Biochemist: The target is an opioid growth factor receptor-related protein from Alphaproteobacteria.

Target sequence: MENTHDFIQWLFPLTEPSSAVPESPVLTEDEATAICDSVMAQCTLAAATDRIAAFYRNNDHWLKAADHNHLRITRIIRALRRLRGDEEAEAFRAAILAKVTTTGAPVGLRSRGYWMTA

Starting binder: EKGMENLKKDAIDLLKDLFDYMVKPEPSKKDRKDIIKALEKVDKKIKENVAPKLAKELTKLVEAIISQVKNGRPLSLLHFIMAAGVFYILLDL

Predicted complex (target, then binder):
Amino acid sequence: MENTHDFIQWLFPLTEPSSAVPESPVLTEDEATAICDSVMAQCTLAAATDRIAAFYRNNDHWLKAADHNHLRITRIIRALRRLRGDEEAEAFRAAILAKVTTTGAPVGLRSRGYWMTA
Amino acid sequence: EKGMENLKKDAIDLLKDLFDYMVKPEPSKKDRKDIIKALEKVDKKIKENVAPKLAKELTKLVEAIISQVKNGRPLSLLHFIMAAGVFYILLDL
């Protein structure tokens, strides 16, 4: 169960290295193109996104001023934008913001800023 | 039941093994042998535990990854995401 969350860095790779998690994979442009063009990869990313959205919807431990999940959320939004598209990235962000808004959680401005510009 | 649960466990372990394999800039002959063995283990269990029509589709993906390693070709993030797709399909069974 917890090990599936350890794979977020790998299911949602970025073209740039992560200073926070230096061991994260770095997505090449050729890999990004291949993922965009693969129906199976698109279905996999959609399923992974749904599972992660459900996880954040059903759990409150990340609803703090600062939490490592805030950086993971930024990464997911950015990866979705590059690998699936703007609509998919916006939908995931909207789900995260809805949870924060309805709970009144004290998520810090820095995290919110990163989510809005991802 | 027990066969399916063992398959799901092996598929999770395979994703970890694929990650560890892929971060190596120069995988050794042992590294390639080990990842092929892990892939073949999951491939076999899919054939044994999953309905034939679905098993055919899932094993195509696994066997394509095996072929890449056997041919000395590097695995990409696409291959990792495809392997994760196999795992997500198995979870729903």

Structural biologist: Every structure and outcome here is a computer prediction, with nothing measured in a lab.

Biochemist: What does mutating the binder's isoleucine 12 to tyrosine do?

Structural biologist: It gives a better predicted binder, which becomes the parent for further mutations. In helix 1, Ile12 only grazes the target's Phe7, whereas Tyr12 rests against it. The larger aromatic side chain probably spans a gap that isoleucine leaves open.

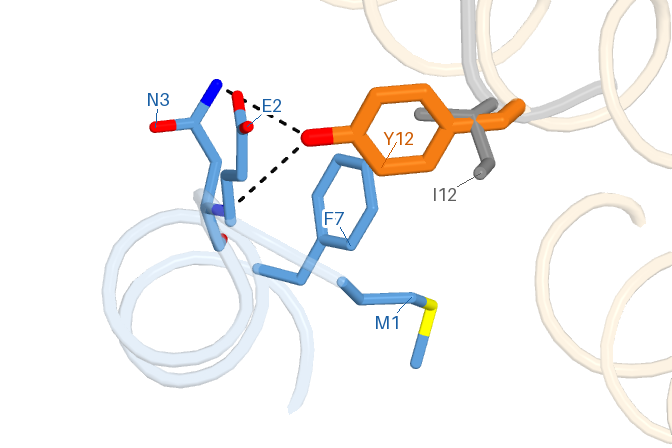
Isoleucine 12 to tyrosine near target Asn3 and Phe7, with the old side chain gray, the new one orange and target residues blue. The close-ups each come from a single predicted structure, whose polar contacts are dashed; the discussion ignores those that don't recur across predictions.

Biochemist: How about histidine 79 to threonine with tyrosine 88 to phenylalanine, both in helix 4?

Structural biologist: The modelled interaction gets weaker, so the parent stays. Neither residue at 79 keeps a steady hold on the target. Phe88 retains the tyrosine's contacts with target Leu11, Thr44, Ala48 and Arg51 and adds Phe7 and Ala47. However, the binder's Met22 and Val23 leave target Trp10, and its Ser76 leaves target Glu31. Those losses may outweigh the gains, though neither mutation can be singled out.

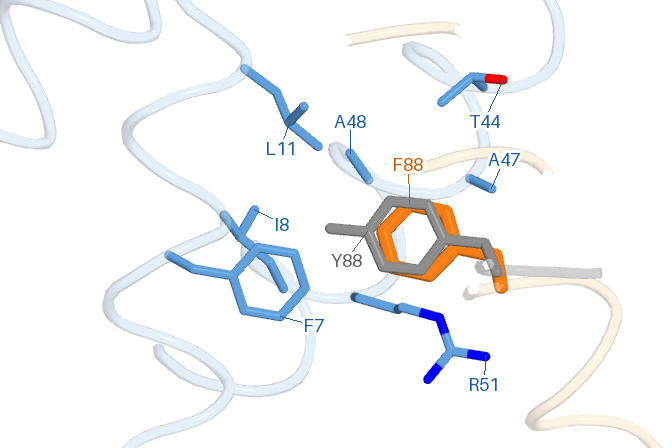
Tyrosine 88 to phenylalanine among target Phe7, Leu11, Thr44, Ala48 and Arg51.

Biochemist: And serine 76 to aspartate?

Structural biologist: That design is a far poorer predicted binder and is dropped. Ser76, in the loop before helix 4, lies against target Glu31. The variant cannot be placed reliably, but repulsion between two neighboring carboxylates is a plausible cause.

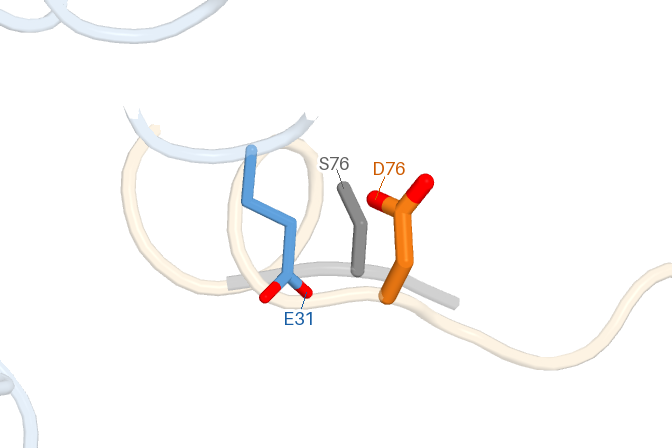
Serine 76 to aspartate beside target Glu31, overlaid on the parent's pose.

Biochemist: What happens with glycine 85 to tyrosine?

Structural biologist: The modelled interaction gets much weaker, and glycine stays. Gly85 in helix 4 just brushes target Met40 and Thr44, while the tyrosine design has no dependable docking position. The helix probably passes too close to the target to fit a ring.

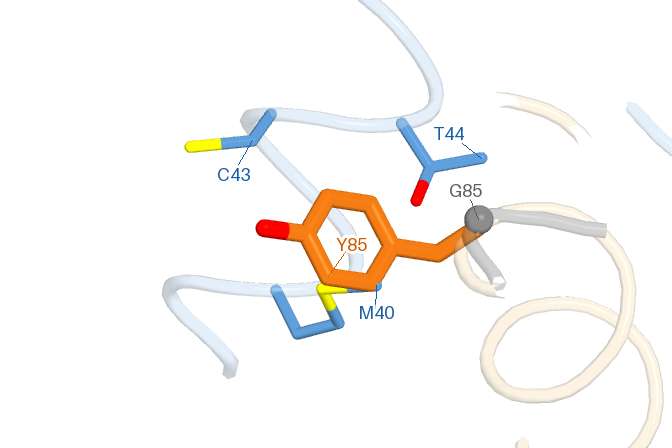
Glycine 85 to tyrosine near target Met40, Cys43 and Thr44, overlaid on the parent's pose.

Biochemist: What about isoleucine 81 to leucine?

Structural biologist: Predicted binding is about the same, so the parent is kept. Ile81 in helix 4 nestles against target Ile35, Ala41 and Thr44. Leucine keeps these and adds Leu11, Leu45 and a backbone hydrogen bond to Thr44. This largely hydrophobic patch seems to accept either shape, and the added contacts bring no clear benefit.

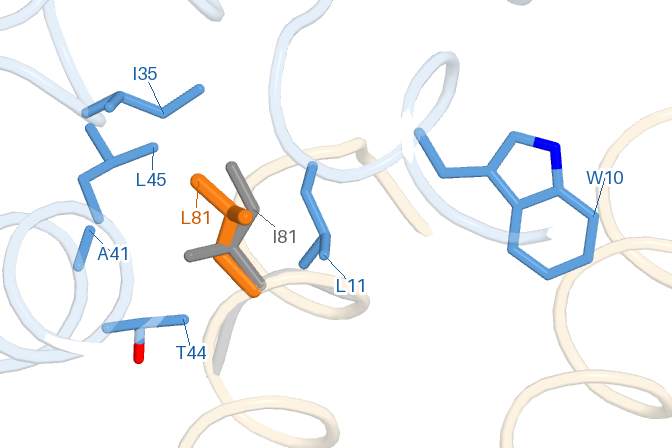
Isoleucine 81 to leucine among target Leu11, Ile35, Ala41, Thr44 and Leu45.

Biochemist: And serine 76 to arginine together with leucine 78 to isoleucine?

Structural biologist: The pair makes a poorer predicted binder and is set aside. Arg76 forms a salt bridge with target Glu31, and Ile78 in helix 4 reaches target Ala34 as well as Ile35. But between them, the binder's Leu77 loses both its packing and its backbone hydrogen bond with Glu31. That may cost more than the salt bridge returns, and either mutation could be responsible.

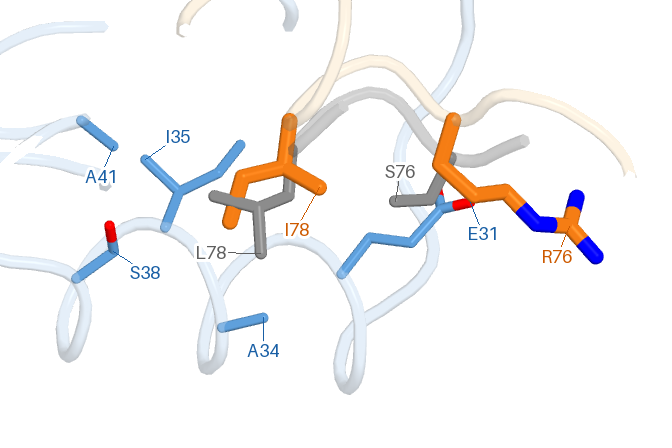
Serine 76 to arginine and leucine 78 to isoleucine near target Glu31, Ala34 and Ile35.

Biochemist: How does leucine 61 to tyrosine with methionine 82 to tryptophan fare?

Structural biologist: The modelled interaction gets stronger, and both mutations join Tyr12 in the parent. Tyr61 in helix 3 lies against target Met40, as leucine does. In helix 4, Met82 hardly reaches Met40, whereas Trp82 presses against it and hydrogen bonds to target Ser38. The binder's Ile89 also meets Met40 now. Enclosing that methionine more fully may explain the gain, but the credit belongs to the pair.

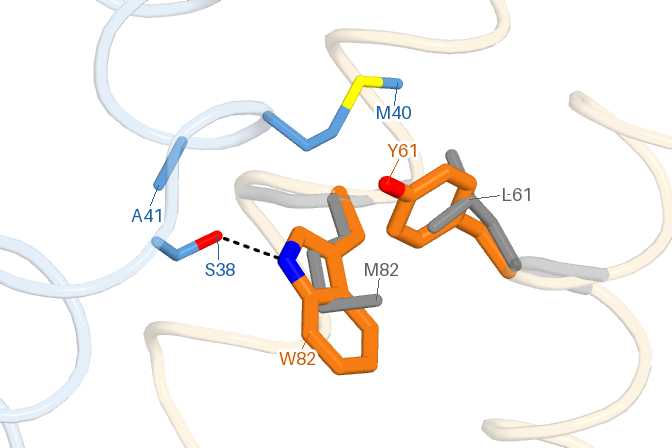
Leucine 61 to tyrosine and methionine 82 to tryptophan near target Ser38, Met40 and Ala41.

Biochemist: What of phenylalanine 19 to tyrosine with tryptophan 82 to isoleucine?

Structural biologist: Predicted binding hardly moves, and neither is kept. Phe19 in helix 1 contacts target His5, Phe7 and Trp10, while Tyr19 retains only Trp10. Ile82 still meets target Met40 but cannot hydrogen bond to Ser38, and the binder's Ile81 gains target Leu11. The Ser38 bond therefore looks dispensable, at least in this combination.

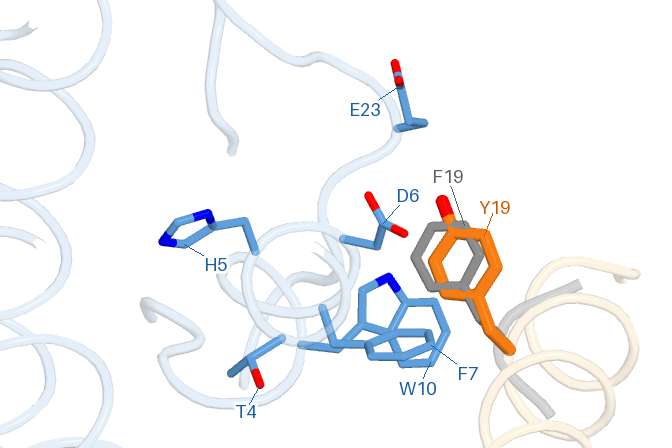
Phenylalanine 19 to tyrosine near target His5, Phe7 and Trp10.

Biochemist: And glycine 85 to lysine?

Structural biologist: It is a much poorer predicted binder, so it is discarded. In place of glycine's light touch on target Met40 and Thr44, there is no trustworthy arrangement to inspect. Since a flexible, charged side chain fails as the aromatic one does, lack of room is the simplest inference.

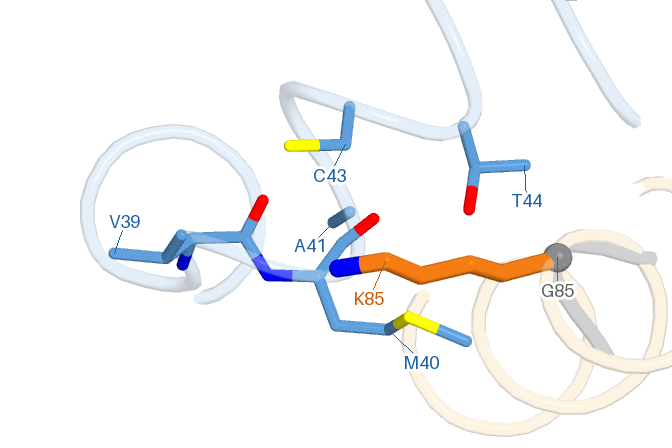
Glycine 85 to lysine near target Met40, Ala41 and Thr44, overlaid on the parent's pose.

Biochemist: What does aspartate 20 to asparagine do?

Structural biologist: The modelled interaction is essentially unchanged, and the parent stands. Asp20 in helix 1 hydrogen bonds to target His5, while Asn20 has no lasting partner. The binder's Tyr12 gains a hydrogen bond to target Asp6, so the lost bond may be either offset or unimportant.

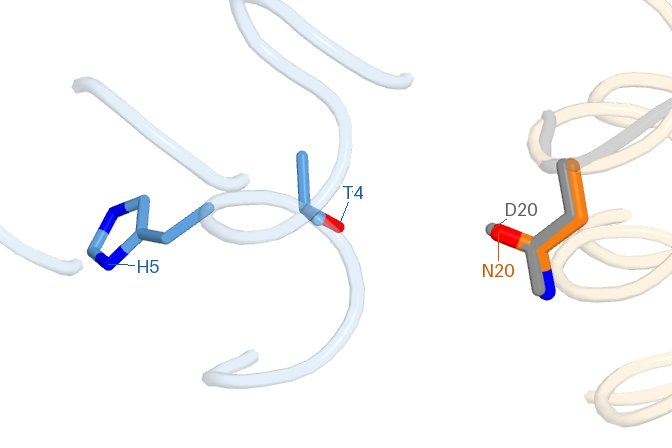
Aspartate 20 to asparagine beside target Thr4 and His5.

Biochemist: How about leucine 78 to aspartate?

Structural biologist: A far weaker modelled interaction results, so leucine remains. Leu78 covers target Ala34 and Ile35, and the variant finds no convincing placement. Aspartate probably removes that hydrophobic cover and puts a charge against a surface that cannot compensate for its lost water.

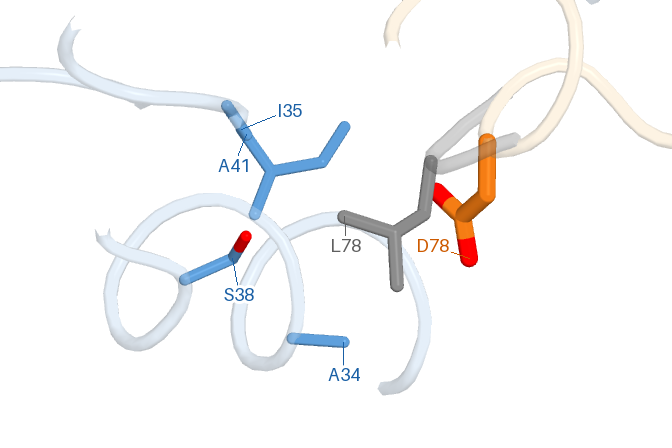
Leucine 78 to aspartate near target Ala34 and Ile35.

Biochemist: And lysine 16 to arginine?

Structural biologist: It is a comparable predicted binder and is not carried forward. Lys16 in helix 1 lies along target His5 and Phe7. Arginine keeps Phe7 and trades His5 for a salt bridge with Asp6. Such bridges often add little when water competes for the charges, which may apply here.

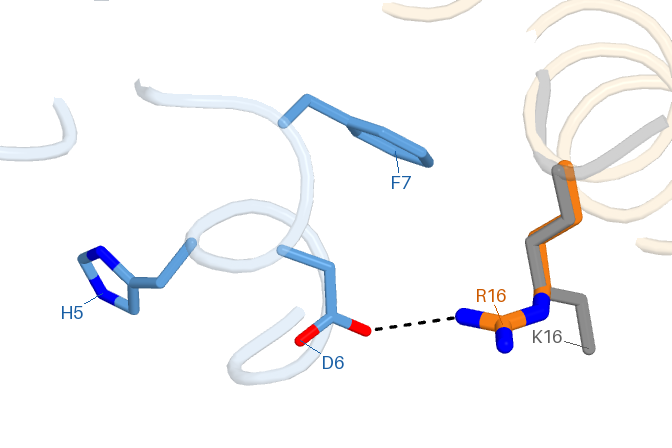
Lysine 16 to arginine near target His5, Asp6 and Phe7.

Biochemist: What comes of valine 23 to serine with tyrosine 88 to arginine?

Structural biologist: This design is a far poorer predicted binder, and both mutations are dropped. Val23 in helix 1 sits against target Trp10, which serine only skims. Arg88 gives up the tyrosine's contacts with target Thr44, Ala48 and Arg51, meeting only Ala47. The binder's Asp92 also loses its salt bridge to Arg51, and its Leu77 loses Trp10. Reduced packing and repulsion between the arginines could both contribute, but their shares cannot be separated.

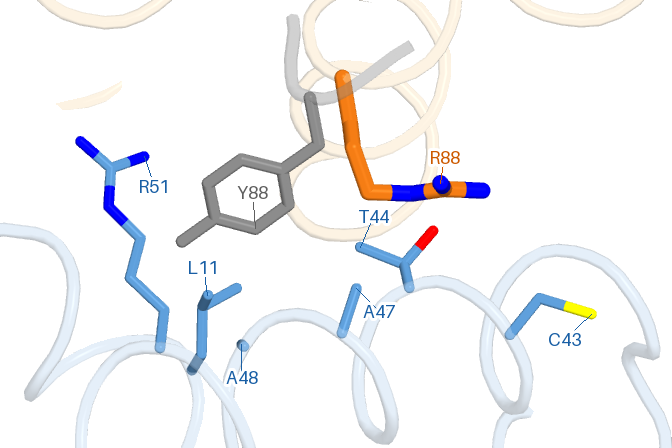
Tyrosine 88 to arginine near target Thr44, Ala47, Ala48 and Arg51.

Biochemist: And phenylalanine 80 to proline with leucine 91 to isoleucine?

Structural biologist: The modelled interaction gets much weaker, leaving the parent in place. Phe80 in helix 4 fits against target Phe7, Trp10 and Leu11. Proline holds none of them, and the binder's Ile81 loses target Leu45. Further along the helix, Ile91 meets target Arg51 more fully than leucine does. Losing the ring and straining the helix with proline is the likely cause, although that mutation is not seen alone.

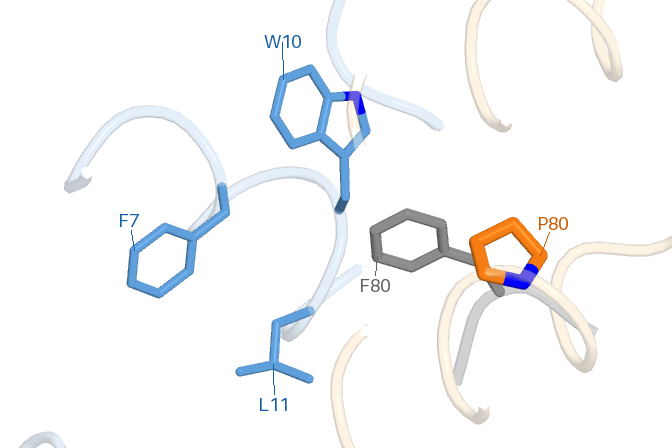
Phenylalanine 80 to proline near target Phe7, Trp10 and Leu11.

Biochemist: What about lysine 16 to isoleucine?

Structural biologist: Predicted binding stays level, so lysine is retained. Ile16 contacts target Trp10 instead of His5 and Phe7. The binder's Met22 and Val23 lose Trp10, its Phe19 trades target Phe7 for Pro25, and its Ala84 and Phe87 gain target Leu11 and Phe7, respectively. These shifts appear to cancel out.

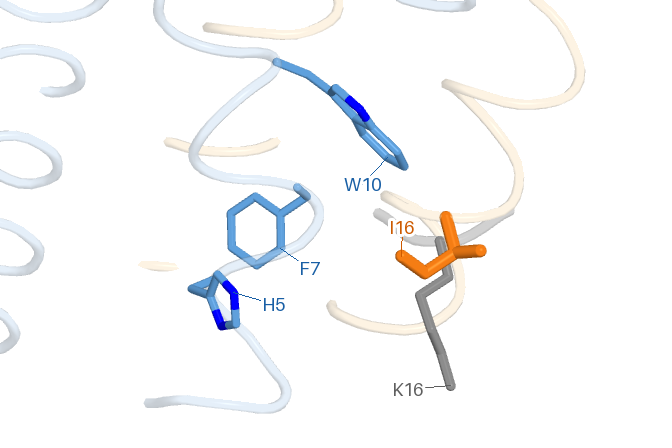
Lysine 16 to isoleucine near target His5, Phe7 and Trp10.

Biochemist: And phenylalanine 19 to arginine?

Structural biologist: That is a better predicted binder and becomes the parent. Arg19 gives up target His5 but still lies against Phe7 and Trp10, and it hydrogen bonds to the backbone of Asp6. The binder's Tyr12 also bonds to Asp6, and both it and the binder's Phe87 reach target Asn3. Arginine seems to preserve the packing against the rings while adding a polar link that neither phenylalanine nor tyrosine makes here.

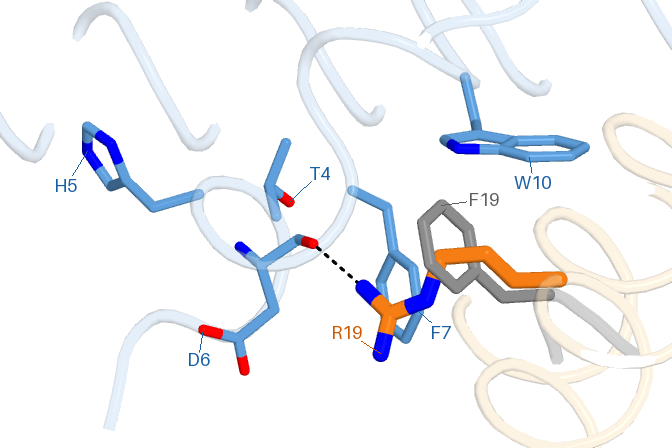
Phenylalanine 19 to arginine near target His5, Asp6, Phe7 and Trp10.

Biochemist: Which design comes out best overall?

Structural biologist: That one, a far better predicted binder than the start, with a confidently modelled interface. It combines isoleucine 12 to tyrosine, phenylalanine 19 to arginine, leucine 61 to tyrosine and methionine 82 to tryptophan.

Its sequence: EKGMENLKKDAYDLLKDLRDYMVKPEPSKKDRKDIIKALEKVDKKIKENVAPKLAKELTKYVEAIISQVKNGRPLSLLHFIWAAGVFYILLDL

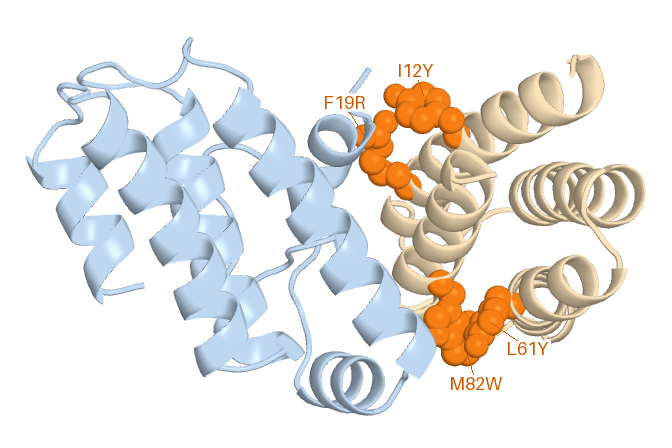
The whole final complex, with the target pale blue, the binder pale orange and side chains that differ from the start as orange spheres.

Biochemist: So what does this target want from a binder?

Structural biologist: The predictions favor a hydrophobic face on helix 4. The binder's Leu77 lies against target Trp10, Pro13, Pro25, Leu27 and Glu31, and its Phe80 against target Phe7, Trp10 and Leu11. Its Leu78, with isoleucine or leucine at 81, covers the patch around target Ile35. Further along, the binder's Tyr88 meets target Thr44, Ala48 and Arg51, and its Asp92 pairs with that arginine.

Around this core, they favor large side chains that can both pack and hydrogen bond: binder Tyr12 and Arg19 by target Asp6 and Phe7, and the binder pair Tyr61 and Trp82 around target Met40. Binder positions 16 and 20 tolerate the substitutions seen.

They disfavor bulk in place of Gly85, and aspartate at 76 or 78. On the less direct evidence of paired mutations, they also argue against arginine at 76, proline at 80 and replacing Tyr88. An extra salt bridge is no guarantee of stronger predicted binding, especially when existing packing is lost.